The target is a helix-turn-helix protein from Alphaproteobacteria: MTPAEISEARRTLSLTQGQLAAVMGLRGPAAISEWESGKRSPDGRSVRLIEAYLAGYRPGDWPI

The starting antibody Fv, numbered sequentially along each chain, is: VH: QVQLLESGGGLVQPGGSLRLSCAASGFTFRFYFMSWVRQAPGKGLEWVSGINGGGGKIYYADSVKGRFTISRDNSKNTLYLQMNSLRAEDTAVYYCARAGNTDLSDFRLSYWGQGTLVTVSS VL: QSVLTQPPSASGTPGQRVTISCSGSSSNIGRGYVSWYQQLPGTAPKLLIYKNNERPSGVPDRFSGSKSGTSASLAISGLQSEDEADYYCSAWDSSLNAGVFGGGTKLTVL

This is the structural model for those sequences.
């Protein structure tokens, strides 16, 4: 998943960087920002979790 | 640039079948909920069917349930509509449309193709 | 019959404000967001308003939307001749598990 694809995925989920970080169990938006800038790559588990969200999976803390 | 191009429309007799295709480009196709929307000549818009990015959630308007099947091939960036047991009232321009997000409570179709005409007539 | 109810027509003169209503139910407009579409003659529909009152990039701010209860309204201020088109409201219906549209409103600029 490329930096541009991560940004696209987040936007189609209608989440801010902070909201995506929260539902993924990350400490804050910095990890998402680094993925979207290409400074760091997400691990395979993070990619699979984003893909699960795109497929409709919603953890209990999903923002309304 | 987001592009959606429908094909496969034509003239068919009642009871016949057609398969529509929608070629998608300019975006990551597997990320998006996709819909078919139709418009009979001189009439309004009617939502027909929708499918989520992974293909695991599929929805139909009551008017087409049991006769139409939506599907997608994410390796080919293509959305399909298999239309069986066609009736005169299925005559319409069929549009392929991409949703703006995956949240159906925020239902919006952000990009549309130019449509393909299906005529069901004896 | 369309699930959402719109007046079949509306009209105004250049510079005026025109509103188009959209009436739904608790299973659609009462539960989620409304979107609006403009369809110019001979063309595909175009998203005009989403999330009740948000405009996509490129849509002039003279187009606005609102929602109250199970009803929604599209307003066009500073009416121009190029606004002559068909306008559709839309929402998701949780009872039907389907997208729904209004019957459309033909706007004439006099």
């Amino acid at each position: 998943m490329t930096p541009a694809e991560i940004s696209e995925a987040r936007r189609t989920l209608s989440l801010t960087q902070g909201q995506l970080a929260a539902v993924m169990g990350l400490r804050g938006p910095a990890a998402i920002s680094e993925w979207e800038s290409g400074k760091r790559s997400p691990d395979g588990r993070s990619v699979r979790l984003i893909e699960a969200y795109l497929a409709g999976y919603r953890p209990g803390d999903w923002p309304i | 640039q987001v592009q959606l191009l429908e094909s496969g429309g034509g003239l068919v007799q009642p009871g016949g079948s057609l398969r529509l295709s929608c070629a998608a480009s300019g975006f990551t196709f597997r990320f998006y909920f996709m819909s078919w929307v139709r418009q009979a000549p001189g009439k309004g818009l009617e939502w027909v069917s929708g499918i989520n990015g992974g293909g695991g959630k599929i929805y139909y308007a009551d008017s087409v349930k049991g006769r139409f099947t939506i599907s997608r091939d994410n390796s080919k960036n293509t959305l399909y509509l298999q239309m069986n047991s066609l009736r005169a009232e299925d005559t319409a321009v069929y549009y392929c449309a991409r949703a703006g997000n995956t949240d159906l409570s925020d239902f919006r179709l952000s990009y549309w193709g130019q449509g393909t005409l299906v005529t069901v007539s004896s | 019959q369309s699930v959402l109810t719109q007046p079949p027509s509306a009209s105004g003169t250049p510079g005026q404000r025109v509103t188009i209503s959209c009436s739904g139910s608790s299973s659609n407009i009462g539960r989620g967001y409304v979107s609006w579409y403009q369809q110019l003659p001979g063309t595909a529909p175009k998203l005009l308003i989403y999330k009740n009152n948000e405009r996509p990039s490129g849509v002039p701010d003279r187009f606005s939307g609102s929602k109250s209860g199970t009803s929604a309204s599209l307003a066009i201020s500073g009416l121009q001749s190029e606004d002559e088109a068909d306008y559709y409201c839309s929402a998701w219906d949780s009872s039907l598990n389907a997208g729904v549209f209004g019957g459309g409103t033909k706007l004439t600029v006099l």

All structures and binding effects described here are computed; none has been measured.

Round 1 makes the swap VH R30A in CDR-H1. Bottom line on R30A: far poorer predicted binding. The arginine only grazes target E5 and E51, yet with alanine the complex has no reliable pose. A positive charge near these two carboxylates may matter more than such light contact suggests.

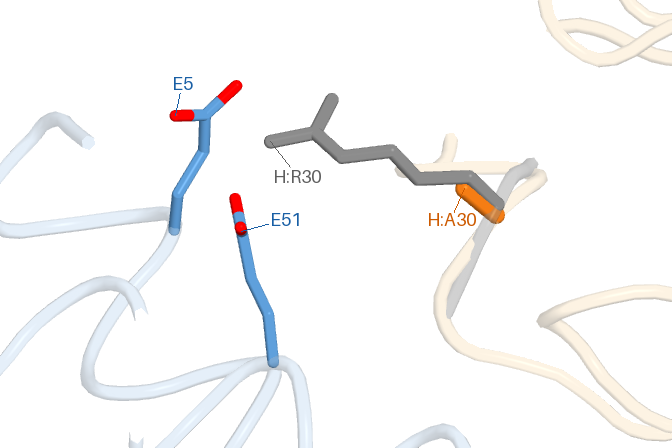
VH R30A overlaid on the earlier pose beside target E5 and E51, with the old side chain gray, the new one orange and target residues blue. Here and below, any dashes link polar atoms that lie close in one sampled model; the text follows the consensus of the predictions, so the two can differ.

Round 2 tries VH Y32K in the same loop. What Y32K produces is much weaker predicted binding. The tyrosine hydrogen-bonds to target E8 and lies against E8 and T12, whereas the lysine variant cannot be placed with confidence. A charge complementary to E8 is apparently not enough to replace the ring.

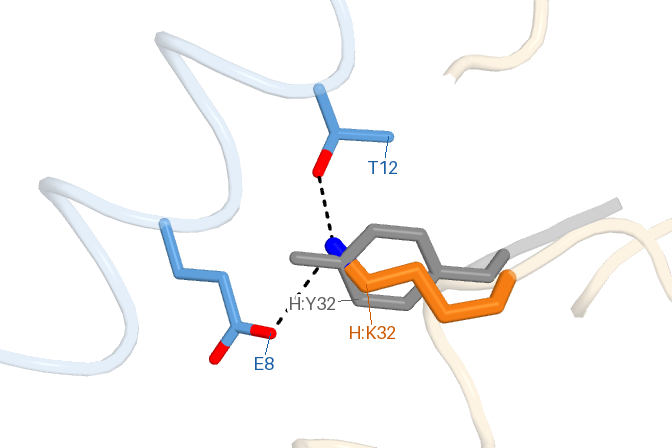
VH Y32K with target E8 and T12.

Round 3 turns to CDR-H2. With VH K57N, the modelled complex seems about as tightly bound as before. The lysine has no steady partner and the asparagine merely brushes target A55, so the starting design remains the incumbent.

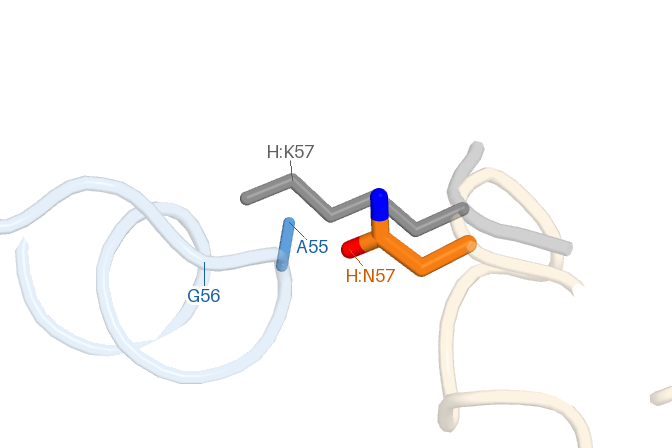
VH K57N with target A55 and G56.

Round 4 tests VH G53S, also in CDR-H2. All told, the G53S variant is predicted to bind far more strongly, and it becomes the incumbent. Where glycine makes no lasting contact, serine hydrogen-bonds to the backbone of target L54 and A55. These residues close a helix, where backbone groups are often free to accept a hydroxyl's hydrogen.

Other contacts shift too. VH R30 gains a salt bridge to target E5, VH F33 meets target A55, and VH T102 meets target L54. Meanwhile VH N101 gives up its packing on target T12 and its hydrogen bond to S14, and VH T102 loses its backbone bond to T12. The serine appears to reseat the binder toward the helix end.

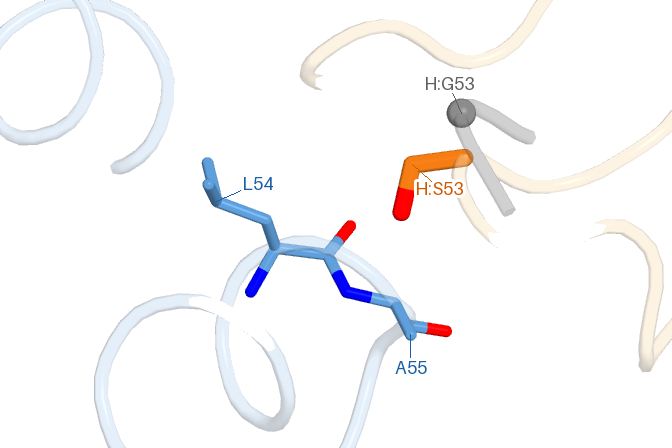
VH G53S with target L54 and A55.

Round 5 brings VH F33L to CDR-H1. The bottom line is far poorer predicted binding than the incumbent's. Phenylalanine rests on target A55, while leucine finds no steady contact, perhaps because the shorter, branched side chain lacks the ring's reach.

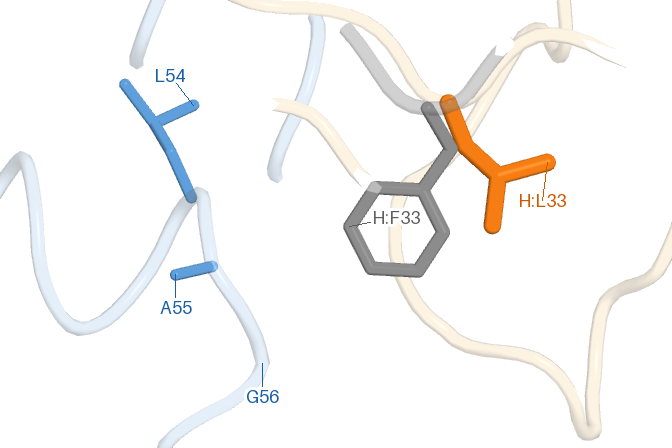
VH F33L with target L54, A55 and G56.

Round 6 makes the CDR-H3 swap VH S110A. What it produces is essentially unaltered predicted binding. Neither side chain engages the target, and the incumbent keeps its serine.

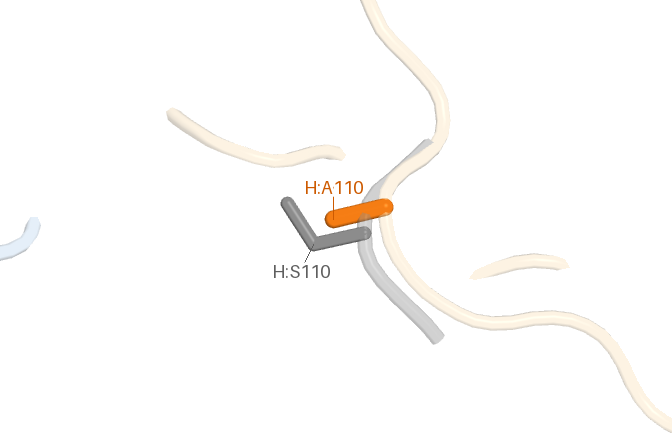
VH S110A, with no target residue near enough to draw.

Round 7 tries VH Y32R. With this swap, the modelled complex seems about as tightly bound as the incumbent, so tyrosine stays. Arginine loses the tyrosine's contacts with target E8 but still lies against T12. Its flat guanidinium group may stand in for a ring in a way that lysine cannot, which would make shape more important here than charge.

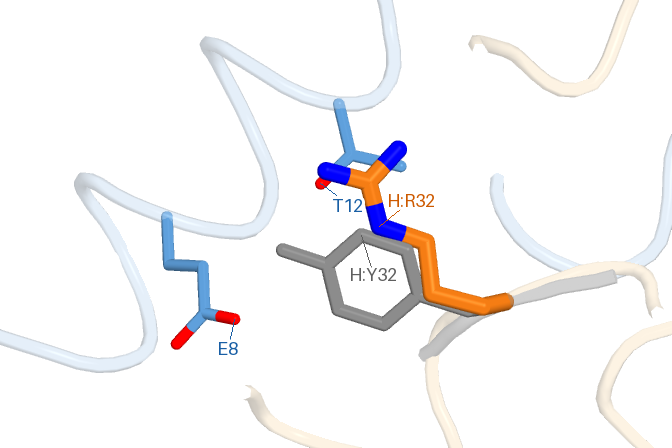
VH Y32R with target E8 and T12.

Round 8 tests VH S53V. All told, this variant is predicted to bind far more weakly. Valine touches target L54 but has no hydroxyl for the backbone hydrogen bonds. VH F33 leaves target A55, and VH N101 and T102 recover their earlier contacts with target T12 and S14. This partial reversal suggests that the serine's bonds hold the newer arrangement in place.

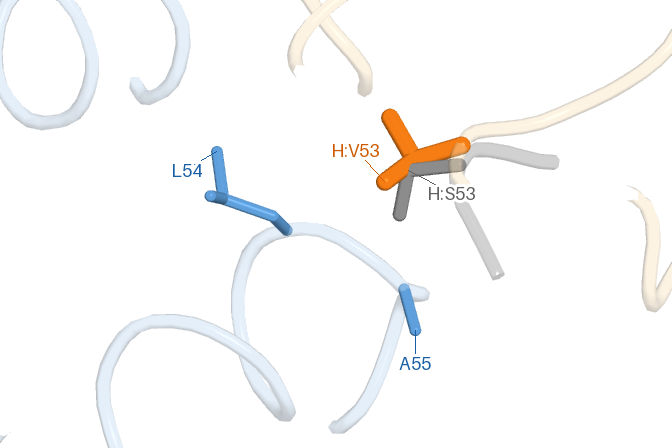
VH S53V with target L54 and A55.

Round 9 puts an acid at the same position. Bottom line on VH S53D: much poorer predicted binding. The serine's bonded arrangement gives way to an uncertain pose. Charged aspartate cannot donate a hydrogen bond, and it would probably be repelled by backbone carbonyl oxygens.

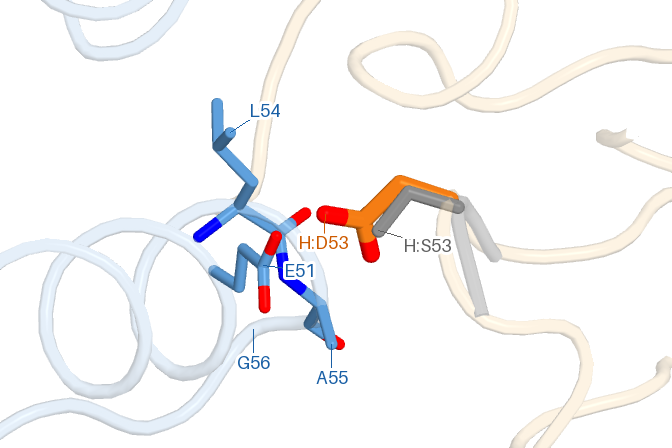
VH S53D overlaid on the earlier pose, with target E51, L54, A55 and G56.

Round 10 tries VH S53R. What arginine produces is far weaker predicted binding, with no dependable pose. It can donate hydrogen bonds, but is probably too long to do so where serine fits against target L54 and A55. The incumbent retains serine.

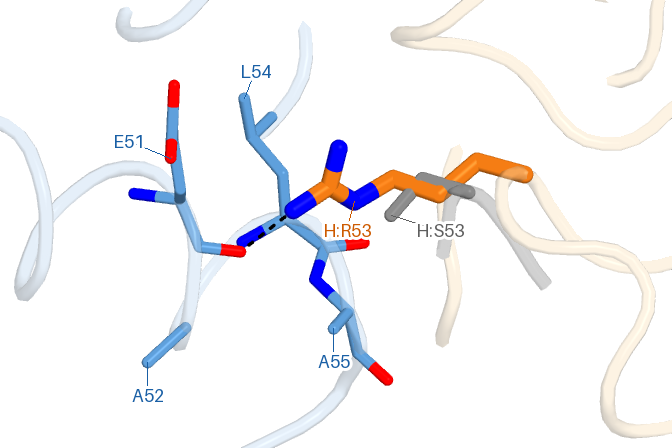
VH S53R with target E51, A52, L54 and A55.

Round 11 pairs VH G54L in CDR-H2 with VL G99A in CDR-L3. With both swaps, the modelled complex seems more tightly bound, and both enter the incumbent. The new VH leucine settles against target A55, adding nonpolar contact where glycine had no steady partner. VL position 99 makes no lasting target contact before or after. The leucine offers the more visible explanation, but neither swap is tested alone, so the gain belongs to the pair.

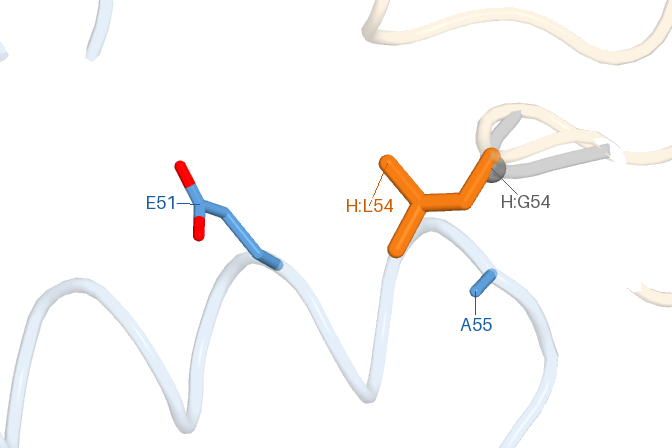
VH G54L with target E51 and A55.

Round 12 removes a CDR-H3 side chain through VH N101G. All told, the variant is predicted to bind more strongly and takes over as incumbent. The asparagine by now only skims target T12 and S14, and glycine only skims T12. The contacts do not explain the gain, though glycine's backbone freedom may ease the loop's fit.

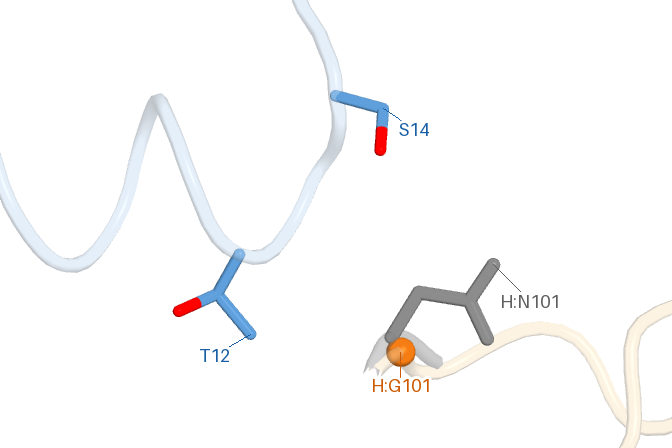
VH N101G with target T12 and S14.

Round 13 makes the neighbouring swap VH G100Q. The bottom line is poorer predicted binding. Glutamine touches target T12 as faintly as glycine does, while VH F33 loses its contact with target A55. The added bulk may disturb nearby loops without gaining a partner of its own.

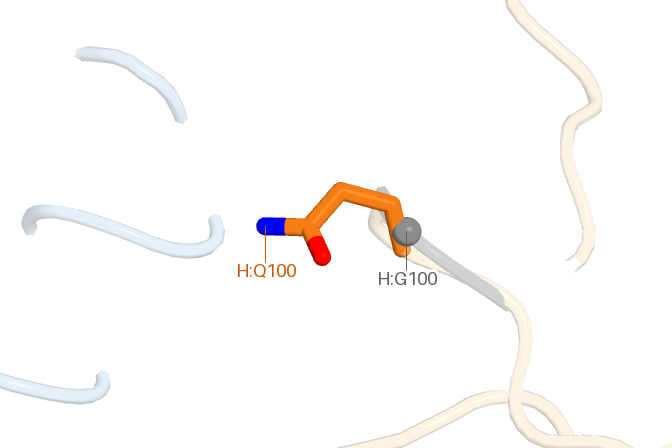
VH G100Q, with no target residue near enough to draw.

Round 14 returns to CDR-H1 with VH F31N. What this produces is much weaker predicted binding. Phenylalanine nestles among target M1, E5, E8, A9 and L54, bridging two stretches far apart in sequence, whereas the asparagine variant has no trustworthy pose. A small polar amide presumably cannot cover the surface that the ring buries.

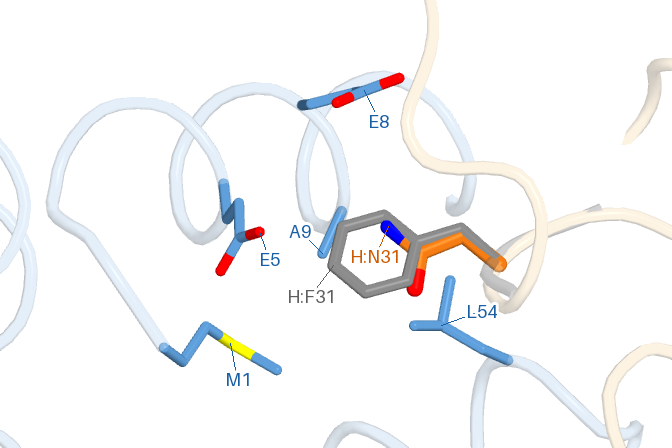
VH F31N overlaid on the earlier pose, with target M1, E5, E8, A9 and L54.

Round 15 exchanges one basic residue for another in CDR-H3. With VH R108K, the modelled complex seems about as tightly bound as before. Neither residue holds a steady contact with the target, and the incumbent is unchanged.

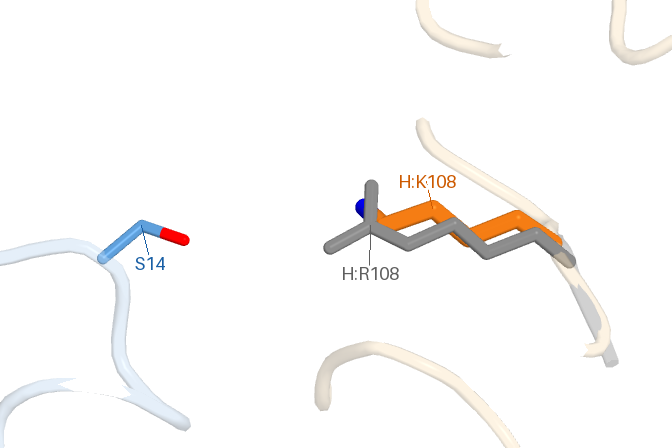
VH R108K with target S14.

Round 16 tests VH T28N in CDR-H1. All told, the variant is predicted to bind more weakly. Both residues hydrogen-bond to target E8 through backbone and side chain, but threonine also leans on target E5, while asparagine leans on E8 instead. Threonine's methyl-bearing branch may supply a fit that hydrogen bonds alone do not.

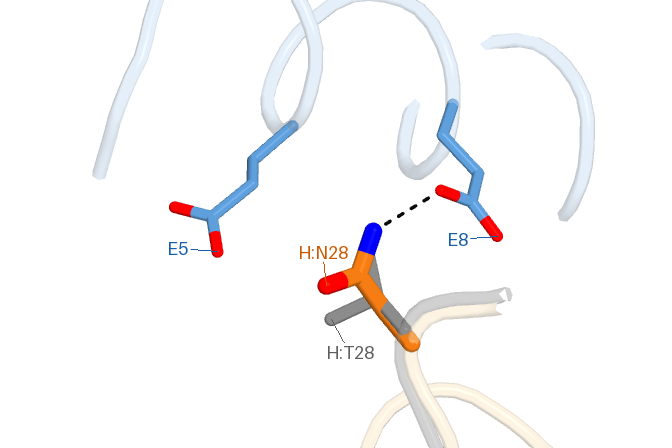
VH T28N with target E5 and E8.

Round 17 tries VH T102P in CDR-H3. Bottom line on T102P: improved predicted binding, and a new incumbent. Threonine contacts target L54 and hydrogen-bonds to R58. Proline gives up that bond but spreads its ring across target T12, L13 and L54. Broader nonpolar contact, perhaps helped by a stiffer loop, seems to outweigh the loss. VH F33 also leaves target A55, so that contact is not indispensable and may not fully explain the F33L result.

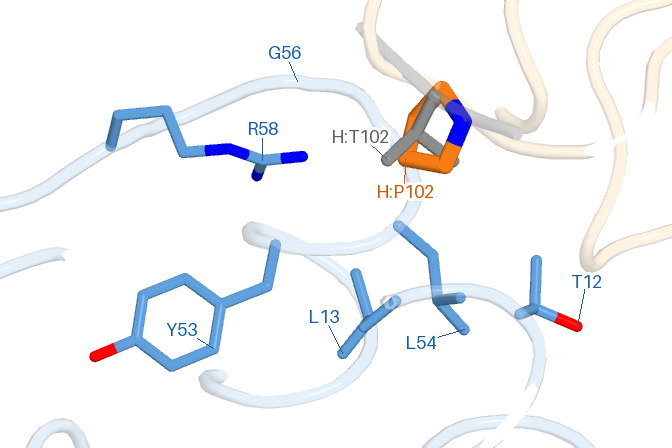
VH T102P with target T12, L13, Y53, L54, G56 and R58.

The best design overall carries VH G53S, G54L, N101G and T102P with VL G99A, and is predicted to bind far more strongly than the start: VH: QVQLLESGGGLVQPGGSLRLSCAASGFTFRFYFMSWVRQAPGKGLEWVSGINSLGGKIYYADSVKGRFTISRDNSKNTLYLQMNSLRAEDTAVYYCARAGGPDLSDFRLSYWGQGTLVTVSS VL: QSVLTQPPSASGTPGQRVTISCSGSSSNIGRGYVSWYQQLPGTAPKLLIYKNNERPSGVPDRFSGSKSGTSASLAISGLQSEDEADYYCSAWDSSLNAAVFGGGTKLTVL

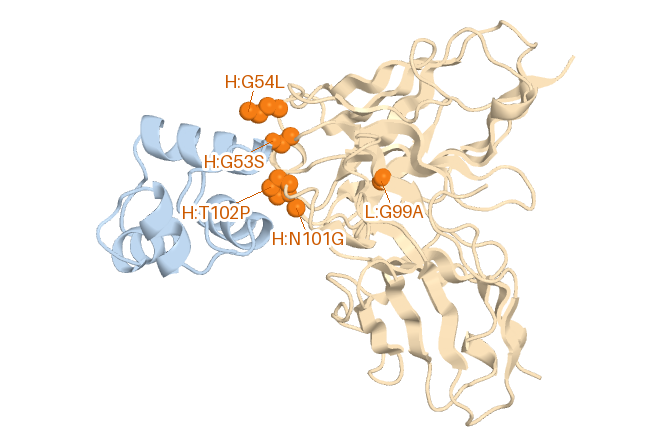
The whole final complex, with the target pale blue, the binder pale orange and side chains that differ from the start as orange spheres.

The predictions favor an interface carried by VH and spanning two target helices. Along target E5, E8 and T12, they favor a threonine at VH 28 that both bonds and packs, an arginine at VH 30 to pair with E5, and an aromatic ring at VH 31. VH 32 appears to need a flat group, either tyrosine or arginine.

At the helix end formed by target L54 and A55, they favor hydrogen bonds to the backbone from VH N52 and from a small hydroxyl at VH 53. Nonpolar contact comes from proline at VH 102 and leucine at VH 54, the latter tested only alongside VL G99A. Phenylalanine is preferred at VH 33, and glycine at VH 100 and 101.

The predictions argue against valine, aspartate or arginine at VH 53, lysine at VH 32, asparagine at VH 28, and the smaller replacements tried at VH 30, 31 and 33. The swaps at VH 57, 108 and 110, which scarcely engage the target, make little predicted difference.